Scientist: This site on a bacterial PKD domain-containing protein is mostly beta strand, with greasy side chains lying among acidic ones and exposed backbone. How does a 63-residue helical minibinder cover the nonpolar parts while finding partners for the polar groups?

The target is: MSNRRNRFVAPFLLALGIATLSGCGGGNPLDPVINPTTYELTASNAILDPNESFTIEAISTNAGVTGHDFQVEEAGGGTVVQGTGSQTNTARYTAPPTLGTFHVRVRFFRNSEVRATRTFTATVAVASE

The starting binder is: SNNGLPPTKEDEMEMMRATPIYLEFKRLGVLEKLTPEELAKYPPKVVEAVNQYQERKAEKAAQ

Predicted structure:
Amino acid sequence: MSNRRNRFVAPFLLALGIATLSGCGGGNPLDPVINPTTYELTASNAILDPNESFTIEAISTNAGVTGHDFQVEEAGGGTVVQGTGSQTNTARYTAPPTLGTFHVRVRFFRNSEVRATRTFTATVAVASE
Amino acid sequence: SNNGLPPTKEDEMEMMRATPIYLEFKRLGVLEKLTPEELAKYPPKVVEAVNQYQERKAEKAAQ
């Protein structure tokens, strides 16, 4: 007598986690893996002269983002002006005359909800002579 | 880049090492002249900073 389990193992292959969810159409369990939600700055930092400007660009994927805002975190840390029209995901940061490290907070909104917060870091420095 | 996430201690150290190299290139007036081939031998934070400068200098496609 031999006891073979070959034929009954196949039904349990459906338990590989791929088919463990009885989701509806929009609930594909692999969707977050295939189409990840991201919130990014195309550049997270820059080395700038005093009074130099830099365009901060916020990019998101599969996120449903409807708005952004930009704010310099430090008093006297420069200015930021958000773009208009199709460019509201961008802002022009202008470094202060002061040397140092400064931060621009970038928020990604879906309607009225903040979905993510990111930081642009400016190093305001001059070459030594 | 770190996509705007808070920098790690290692990221801060890399930026500290890169900043003087970038500023020396700027003092020498070579920032606009550095090619991708020449930049390949430098730390990534230097390459990123030089690329950003070159893009700003061009004032880019918006001109």
């Amino acid at each position: 007598m031999s006891n073979r389990r070959n034929r009954f193992v196949a039904p349990f292959l459906l338990a590989l986690g791929i088919a463990t969810l009885s989701g509806c159409g929009g609930g594909n369990p692999l969707d977050p893996v295939i189409n990840p939600t991201t919130y990014e700055l195309t550049a997270s930092n820059a080395i700038l002269d005093p009074n130099e400007s830099f365009t901060i660009e916020a990019i998101s994927t599969n996120a449903g983002v409807t708005g952004h805002d930009f704010q310099v975190e430090e008093a006297g840390g420069g200015t930021v002006v958000q773009g208009t029209g199709s460019q509201t995901n961008t802002a022009r940061y202008t470094a202060p005359p002061t040397l140092g490290t400064f931060h621009v907070r970038v928020r990604f909104f879906r309607n009225s909800e903040v979905r993510a917060t990111r930081t642009f870091t400016a190093t305001v420095a001059v070459a030594s002579e | 880049s770190n996509n705007g996430l808070p920098p790690t201690k290692e990221d801060e150290m890399e930026m500290m090492r890169a900043t003087p190299i970038y500023l020396e290139f700027k003092r020498l007036g070579v920032l606009e002249k550095l090619t991708p081939e020449e930049l390949a031998k430098y730390p990534p934070k230097v390459v990123e900073a030089v690329n950003q400068y070159q893009e700003r200098k061009a004032e880019k496609a918006a001109q």

Colleague: Every structure and binding outcome here is a computer prediction, and none is a measurement. At the start, the binder's N-terminal loop makes backbone hydrogen bonds with the target's Leu41 and Thr119. From helix 1, Met15, Thr19 and Tyr22 gather around the target's Ile47, Leu23 covers its Ala125 to Ala127, and Lys26 pairs with its Asp49. From helix 3, Gln52 and Arg56 reach the target's Asn45, Ala46, Glu52 and Phe54. Each mutant is compared with the incumbent, the best binder so far.

Scientist: Is predicted binding diminished in the Asn51Met mutant?

Colleague: No, it is essentially undiminished, and the incumbent stays. Neither the polar amide nor the greasier methionine keeps a contact with the target from this spot on helix 3, which probably explains the indifference.

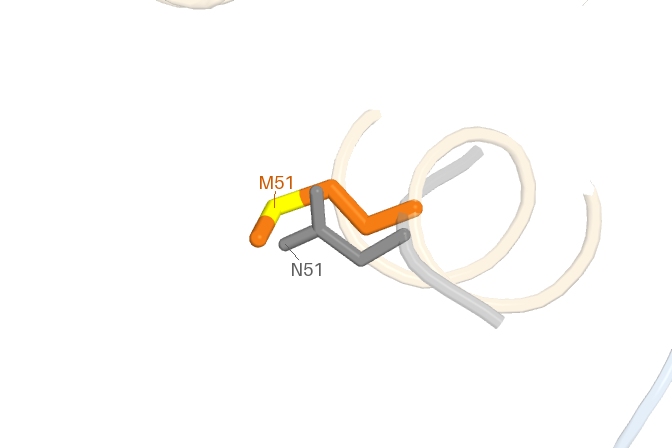
Asn51Met, with the old side chain in gray and the new in orange; target residues, blue in these close-ups, are too distant to appear here. Each close-up shows one of several predicted models, with close polar atoms joined by dashes; the text goes by what most predictions agree on, which may be fewer bonds.

Scientist: True or false: Asn3Lys/Lys26Glu makes the binder weaker in the model.

Colleague: True, far weaker, and the mutant cannot be placed reliably on the target. In the incumbent, Asn3 rests against the target's Glu40 and shares a backbone hydrogen bond with its Leu41. Lys26 forms a salt bridge with the target's Asp49, so glutamate there would face a like charge. Repulsion is plausible, but the loop edit could also be responsible.

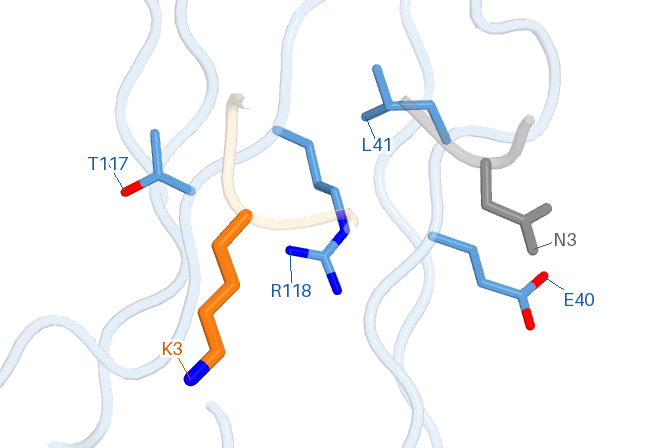
Asn3Lys, laid onto the incumbent's pose, with the target's Glu40, Leu41, Thr117 and Arg118.

Scientist: How does Ser1Tyr/Arg27Ile change predicted affinity?

Colleague: It probably lowers it sharply, and again no trustworthy pose emerges. Ser1, at the tip of the loop, only grazes the target's Ser44, while Arg27 on helix 1 brushes its Ala127 and Ser128. Both edits make polar positions more hydrophobic, but such light contacts don't explain so large a loss.

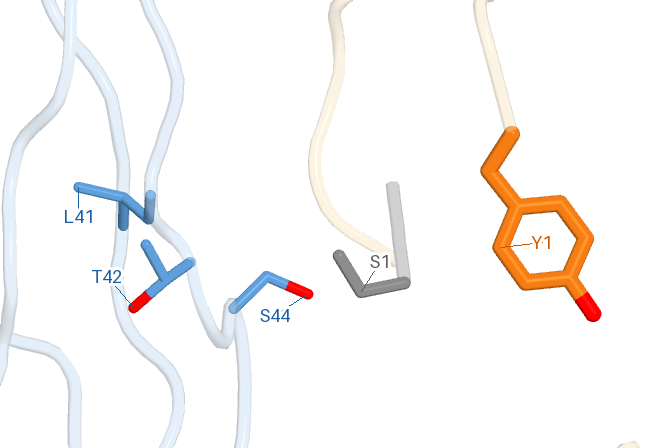
Ser1Tyr, laid onto the incumbent's pose, with the target's Leu41, Thr42 and Ser44.

Scientist: Give me a call on Lys26Arg/Glu59Arg: keep, cut, or indifferent?

Colleague: Cut; predicted binding worsens. Arginine at 26 preserves the salt bridge to the target's Asp49. Position 59, on helix 3, goes from no lasting contact to skimming the target's Thr55. The contacts offer no clear cause, though they show that keeping a charge pair does not guarantee an equally good design.

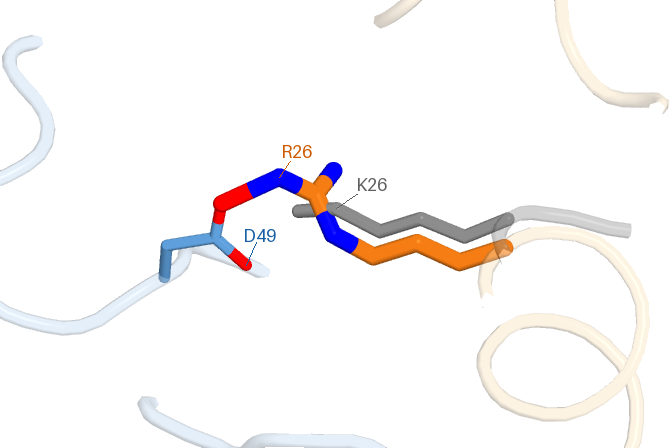
Lys26Arg with the target's Asp49.

Scientist: Does Arg17Glu/Gln54Arg strengthen binding in the model?

Colleague: Yes, it strengthens it, and this mutant becomes the incumbent. Neither position 17 on helix 1 nor position 54 on helix 3 holds a contact with the target, before or after. The rearranged charges may suit the binder's own fold or its longer-range electrostatics, but that is conjecture, and neither edit can be credited alone.

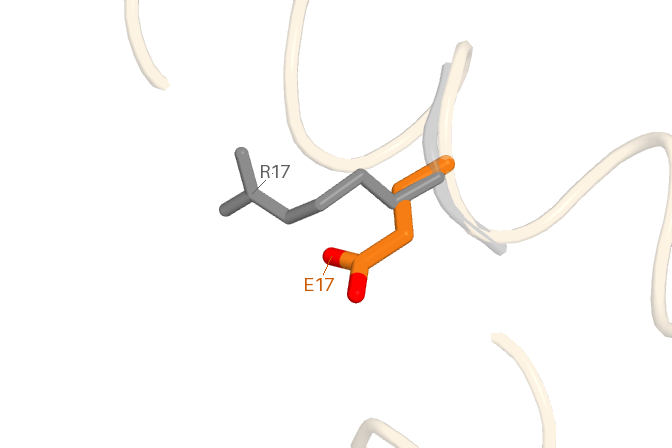
Arg17Glu, with no target residue near enough to be drawn.

Scientist: Is predicted binding diminished with Ser1Thr/Arg56Tyr?

Colleague: Yes, greatly. Ser1 hydrogen-bonds to the target's Ser44 in this incumbent, whereas threonine hardly reaches it. Arg56 forms a salt bridge with the target's Glu52 and lies against its Phe54; tyrosine does neither and just grazes its Ser53. The binder's Lys26 picks up Glu52, and Leu23 meets the target's Ile47, without making up the loss. I suspect the missing arginine, though two things change at once.

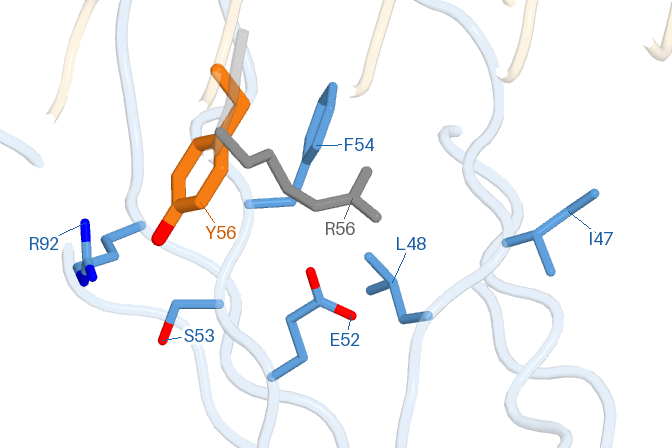
Arg56Tyr with the target's Ile47, Leu48, Glu52, Ser53, Phe54 and Arg92.

Scientist: True or false: Pro7Met/Gln52Asp is expected to make a weaker binder.

Colleague: True, much weaker. Loop position 7 only skims the target's Thr121 with either side chain. Gln52, however, hydrogen-bonds to the backbone of the target's Asn45 and nestles against its Ala46 and Phe54, while aspartate keeps only a faint touch on Asn45. Aspartate is shorter and has no side-chain hydrogen bond donor, so it is the likelier cause. A new salt bridge from the binder's Arg27 to the target's Glu129 doesn't rescue the pair.

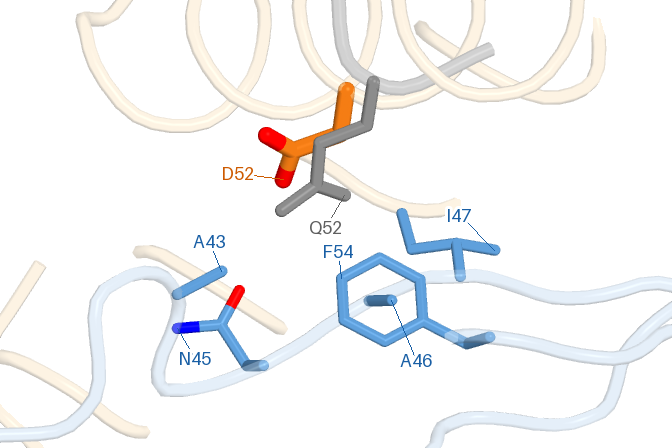
Gln52Asp with the target's Ala43, Asn45, Ala46, Ile47 and Phe54.

Scientist: How does Arg56Phe change the computed affinity?

Colleague: It probably lowers it a great deal, and this time the edit stands alone. One might expect a ring to suit the target's Phe54, but phenylalanine holds no contact at all, losing both that packing and the salt bridge to the target's Glu52. I infer that the position needs arginine's combination of a long, flexible stem and a positive tip.

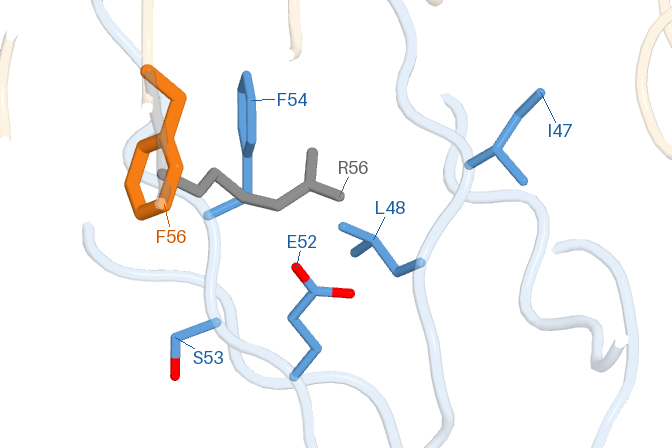
Arg56Phe with the target's Ile47, Leu48, Glu52, Ser53 and Phe54.

Scientist: Keep, cut, or indifferent on Gln52Pro?

Colleague: Cut; predicted binding is far worse, with no dependable placement on the target. Proline cannot supply glutamine's side-chain hydrogen bond to the backbone of the target's Asn45, and is poorly shaped to reach its Ala46 and Phe54. It also lacks the backbone NH that a helix uses, so distortion of helix 3 may add to the damage.

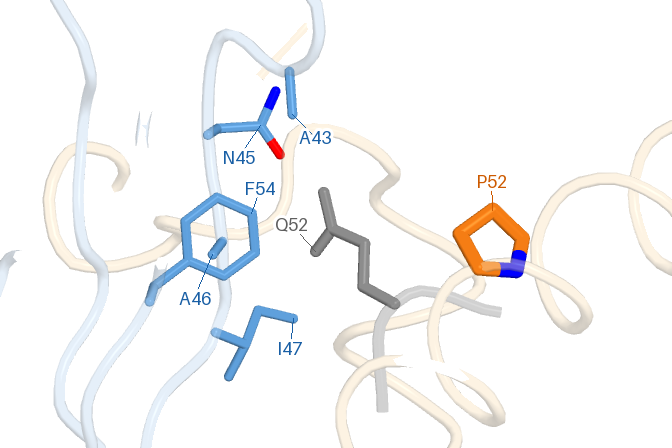
Gln52Pro, laid onto the incumbent's pose, with the target's Ala43, Asn45, Ala46, Ile47 and Phe54.

Scientist: Does Leu23Phe/Glu48Arg strengthen predicted binding?

Colleague: No, it gets much weaker. Phenylalanine keeps leucine's contacts with the target's Ala125, Val126 and Ala127 and adds its Ile47. On helix 3, Glu48 brushes the target's Asn45, and arginine extends that light touch to its Ala43 and Ser44. Touching more is evidently not the same as fitting better. The ring may be too bulky or the charge reversal unwelcome; this pair cannot tell us which.

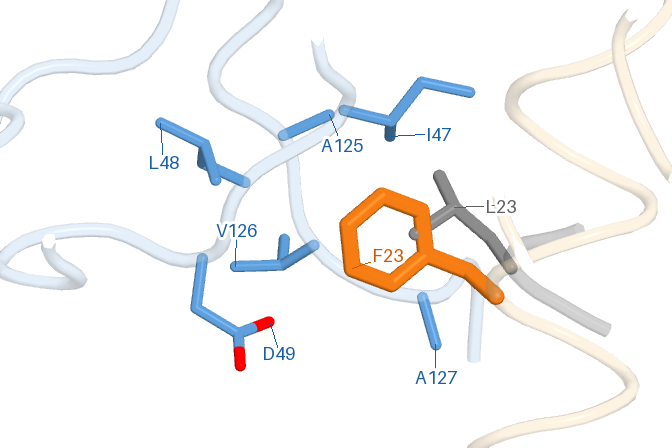
Leu23Phe with the target's Ile47, Leu48, Asp49, Ala125, Val126 and Ala127.

Scientist: Is binding diminished in the modelled Met16Pro/Glu32Asp mutant?

Colleague: Yes, diminished. Neither position, 16 in helix 1 or 32 in a loop, engages the target with either residue. Yet the backbone hydrogen bond between the binder's Asn3 and the target's Leu41 disappears. A proline within the helix could disturb how the binder presents its contacts, though the shorter acid at 32 isn't ruled out.

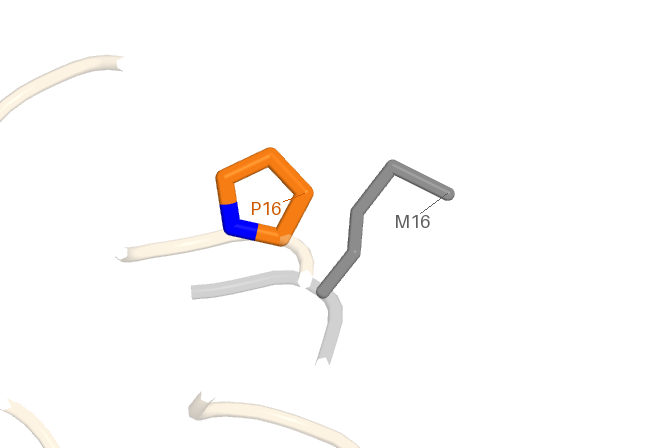
Met16Pro, with no target residue within drawing range.

Scientist: True or false: Lys45Arg weakens the binder in the prediction.

Colleague: False; its binding hardly shifts, and the incumbent remains. Both positive side chains just graze the target's Asn45 from helix 3, and the binder's Met15 settles against that same asparagine in the mutant. A conservative swap at the rim seems to matter little.

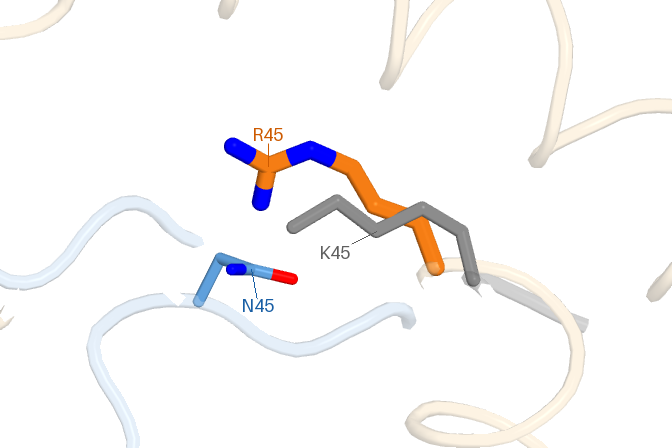
The binder's Lys45Arg with the target's Asn45.

Scientist: How does Tyr22Trp change the expected affinity?

Colleague: It probably lowers it steeply. Both rings lie against the target's Ile47, and the binder's Asn2 even gains a backbone hydrogen bond to the target's Ser44, so the contacts don't account for the drop. My inference is that the larger indole fits poorly where several helix 1 side chains share one isoleucine, or that tyrosine's hydroxyl is missed.

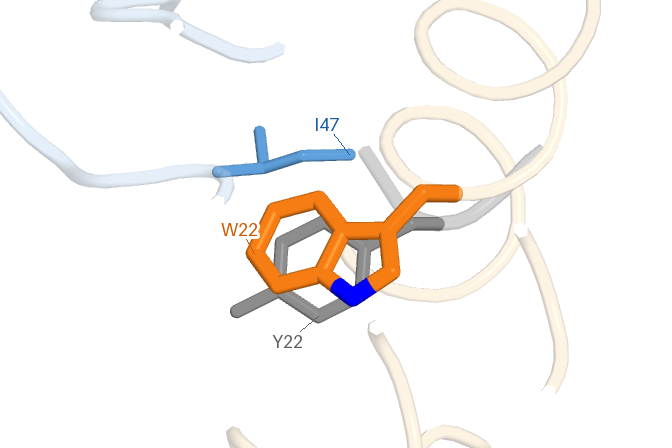
Tyr22Trp with the target's Ile47.

Scientist: What is your call on Arg27Ile/Glu48Tyr?

Colleague: Cut; predicted binding worsens severely, and the model finds no convincing pose. In the incumbent, Arg27 leans on the target's Ala127 and Glu48 lightly touches its Asn45. Both edits replace a charged rim residue with a more hydrophobic one. Arg27Ile also appears in the earlier mutant with Ser1Tyr, which makes it a suspect, but neither case isolates it.

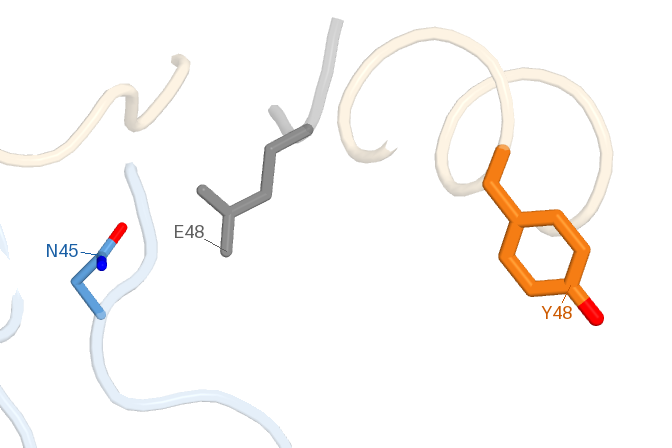
Glu48Tyr, laid onto the incumbent's pose, with the target's Asn45.

Scientist: Does Thr19Met/Gln52Gly strengthen binding in the model?

Colleague: No, it becomes far weaker. Methionine keeps threonine's contact with the target's Ile47 and stretches to its Thr123. Glycine gives up everything Gln52 does at the target's Asn45, Ala46 and Phe54, and the binder's Asn3 loses its backbone bond to the target's Leu41. Alongside aspartate and proline, this points to a need for glutamine's reach and amide, and leaves the effect of Thr19Met alone unknown.

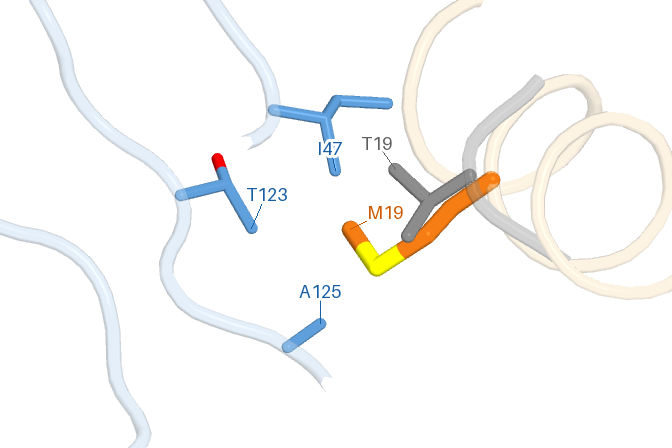
Thr19Met with the target's Ile47, Thr123 and Ala125.

Scientist: Is predicted binding diminished with Glu10Lys/Phe25Leu?

Colleague: No, it is enhanced, and both edits join the incumbent. These helix 1 positions have no lasting contact with the target before or after, although the binder's Met15 gains one with the target's Asn45. That contact also appears with Lys45Arg to no benefit, so it is a thin explanation. More positive charge near an acidic site, or altered packing within the binder, might be responsible.

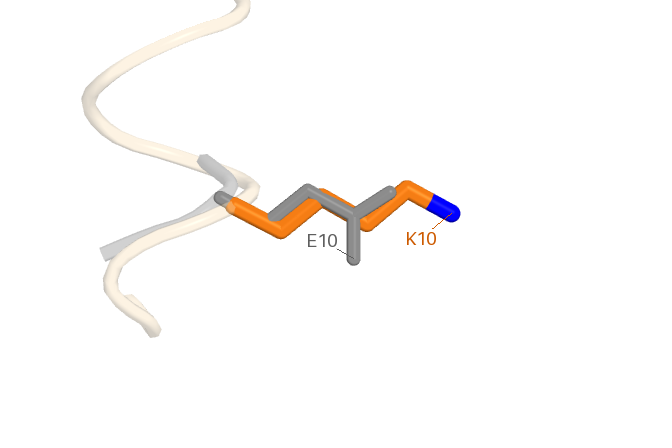
Glu10Lys, with no target residue close enough to show.

Scientist: True or false: Glu48Ala/Arg56Tyr makes a weaker binder by prediction.

Colleague: True, far weaker, with no reliable bound arrangement. Alanine replaces a residue that merely brushes the target's Asn45, while tyrosine removes the arginine serving its Glu52 and Phe54. The result agrees with the other aromatic replacements at 56, though Glu48Ala may contribute.

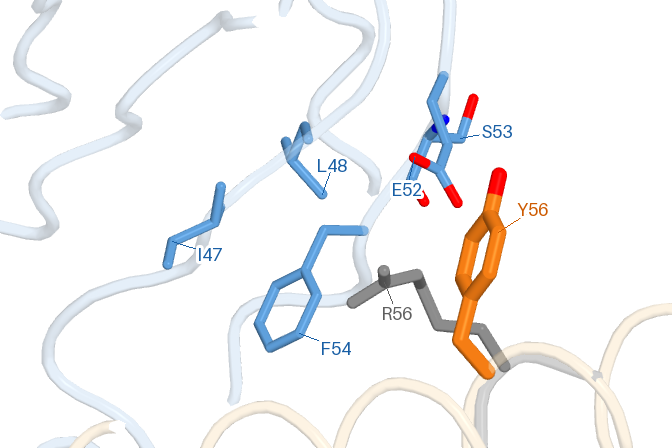
Arg56Tyr, laid onto the incumbent's pose, with the target's Ile47, Leu48, Glu52, Ser53 and Phe54.

Scientist: How does Pro20Arg change predicted affinity?

Colleague: It probably raises it, so the edit is carried into the incumbent. Neither residue holds a contact with the target. Elsewhere, the binder's Arg56 gains a hydrogen bond to the backbone of the target's Ile47, while Asn3 loses its backbone bond to the target's Leu41. Replacing proline may let helix 1, between Thr19 and Tyr22, settle into a better shape, and the added positive charge may help too.

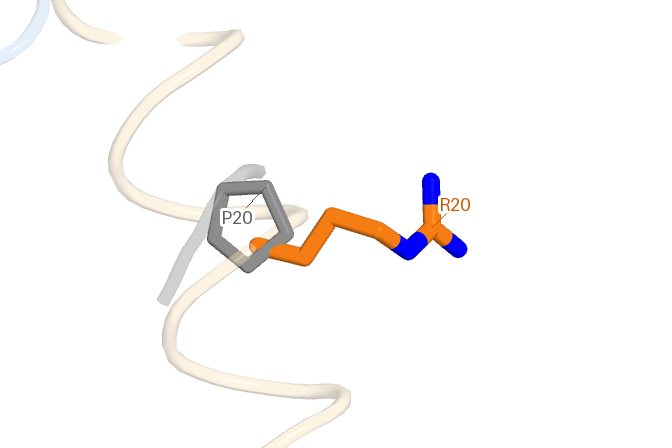
Pro20Arg, with no target residue near enough to appear.

Scientist: Keep, cut, or indifferent on Leu23Ala?

Colleague: Cut; predicted binding falls a long way. Leucine rests on the target's Ala125 in this incumbent, and alanine loses that contact. The binder's Thr19 now meets the target's Thr123, and its Ala49 meets the target's Ile47, without compensating. A methyl group is probably too small to fill the space. Together with the less clear-cut phenylalanine result, that suggests a medium-sized aliphatic side chain fits best.

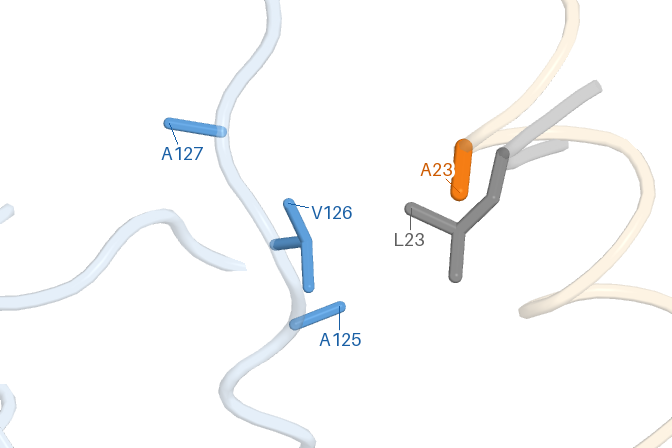
Leu23Ala with the target's Ala125, Val126 and Ala127.

Scientist: Which design comes out best overall?

Colleague: The one carrying Glu10Lys/Arg17Glu/Pro20Arg/Phe25Leu/Gln54Arg. It is predicted to bind far better than the start, with a confidently modelled interface, although none of those edited side chains keeps a contact with the target.

Its sequence is: SNNGLPPTKKDEMEMMEATRIYLELKRLGVLEKLTPEELAKYPPKVVEAVNQYRERKAEKAAQ

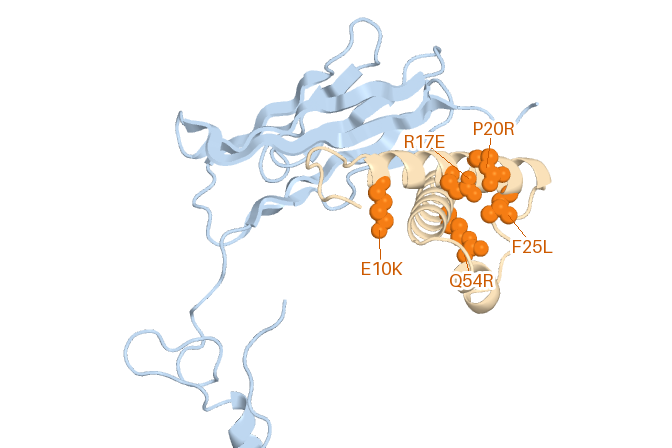
The final complex, with the target in pale blue, the binder in pale orange and the side chains that differ from the start as orange spheres.

Scientist: So what does this target want from a binder?

Colleague: The predictions favor a closely fitted nonpolar patch bordered by long polar side chains. On helix 1, that means Met15, Thr19 and Tyr22 around the target's Ile47, and Leu23 on its Ala125. On helix 3, it means Gln52, whose amide reaches the backbone of the target's Asn45, and Arg56, which pairs with its Glu52 and, in the best design, bonds to the backbone of its Ile47. Single edits support Tyr22, Leu23, Gln52 and Arg56 most directly.

With less certainty, the predictions favor keeping Lys26 opposite the target's Asp49, Arg27 by its Glu129, and the N-terminal loop along its Ser44, Arg118 and Thr119. They disfavor tryptophan at 22, alanine at 23, aromatic rings at 56, proline at 52, and probably short side chains at 52 as well. The computed gains come from leaving those contact residues in place and adjusting charge and helix composition around them.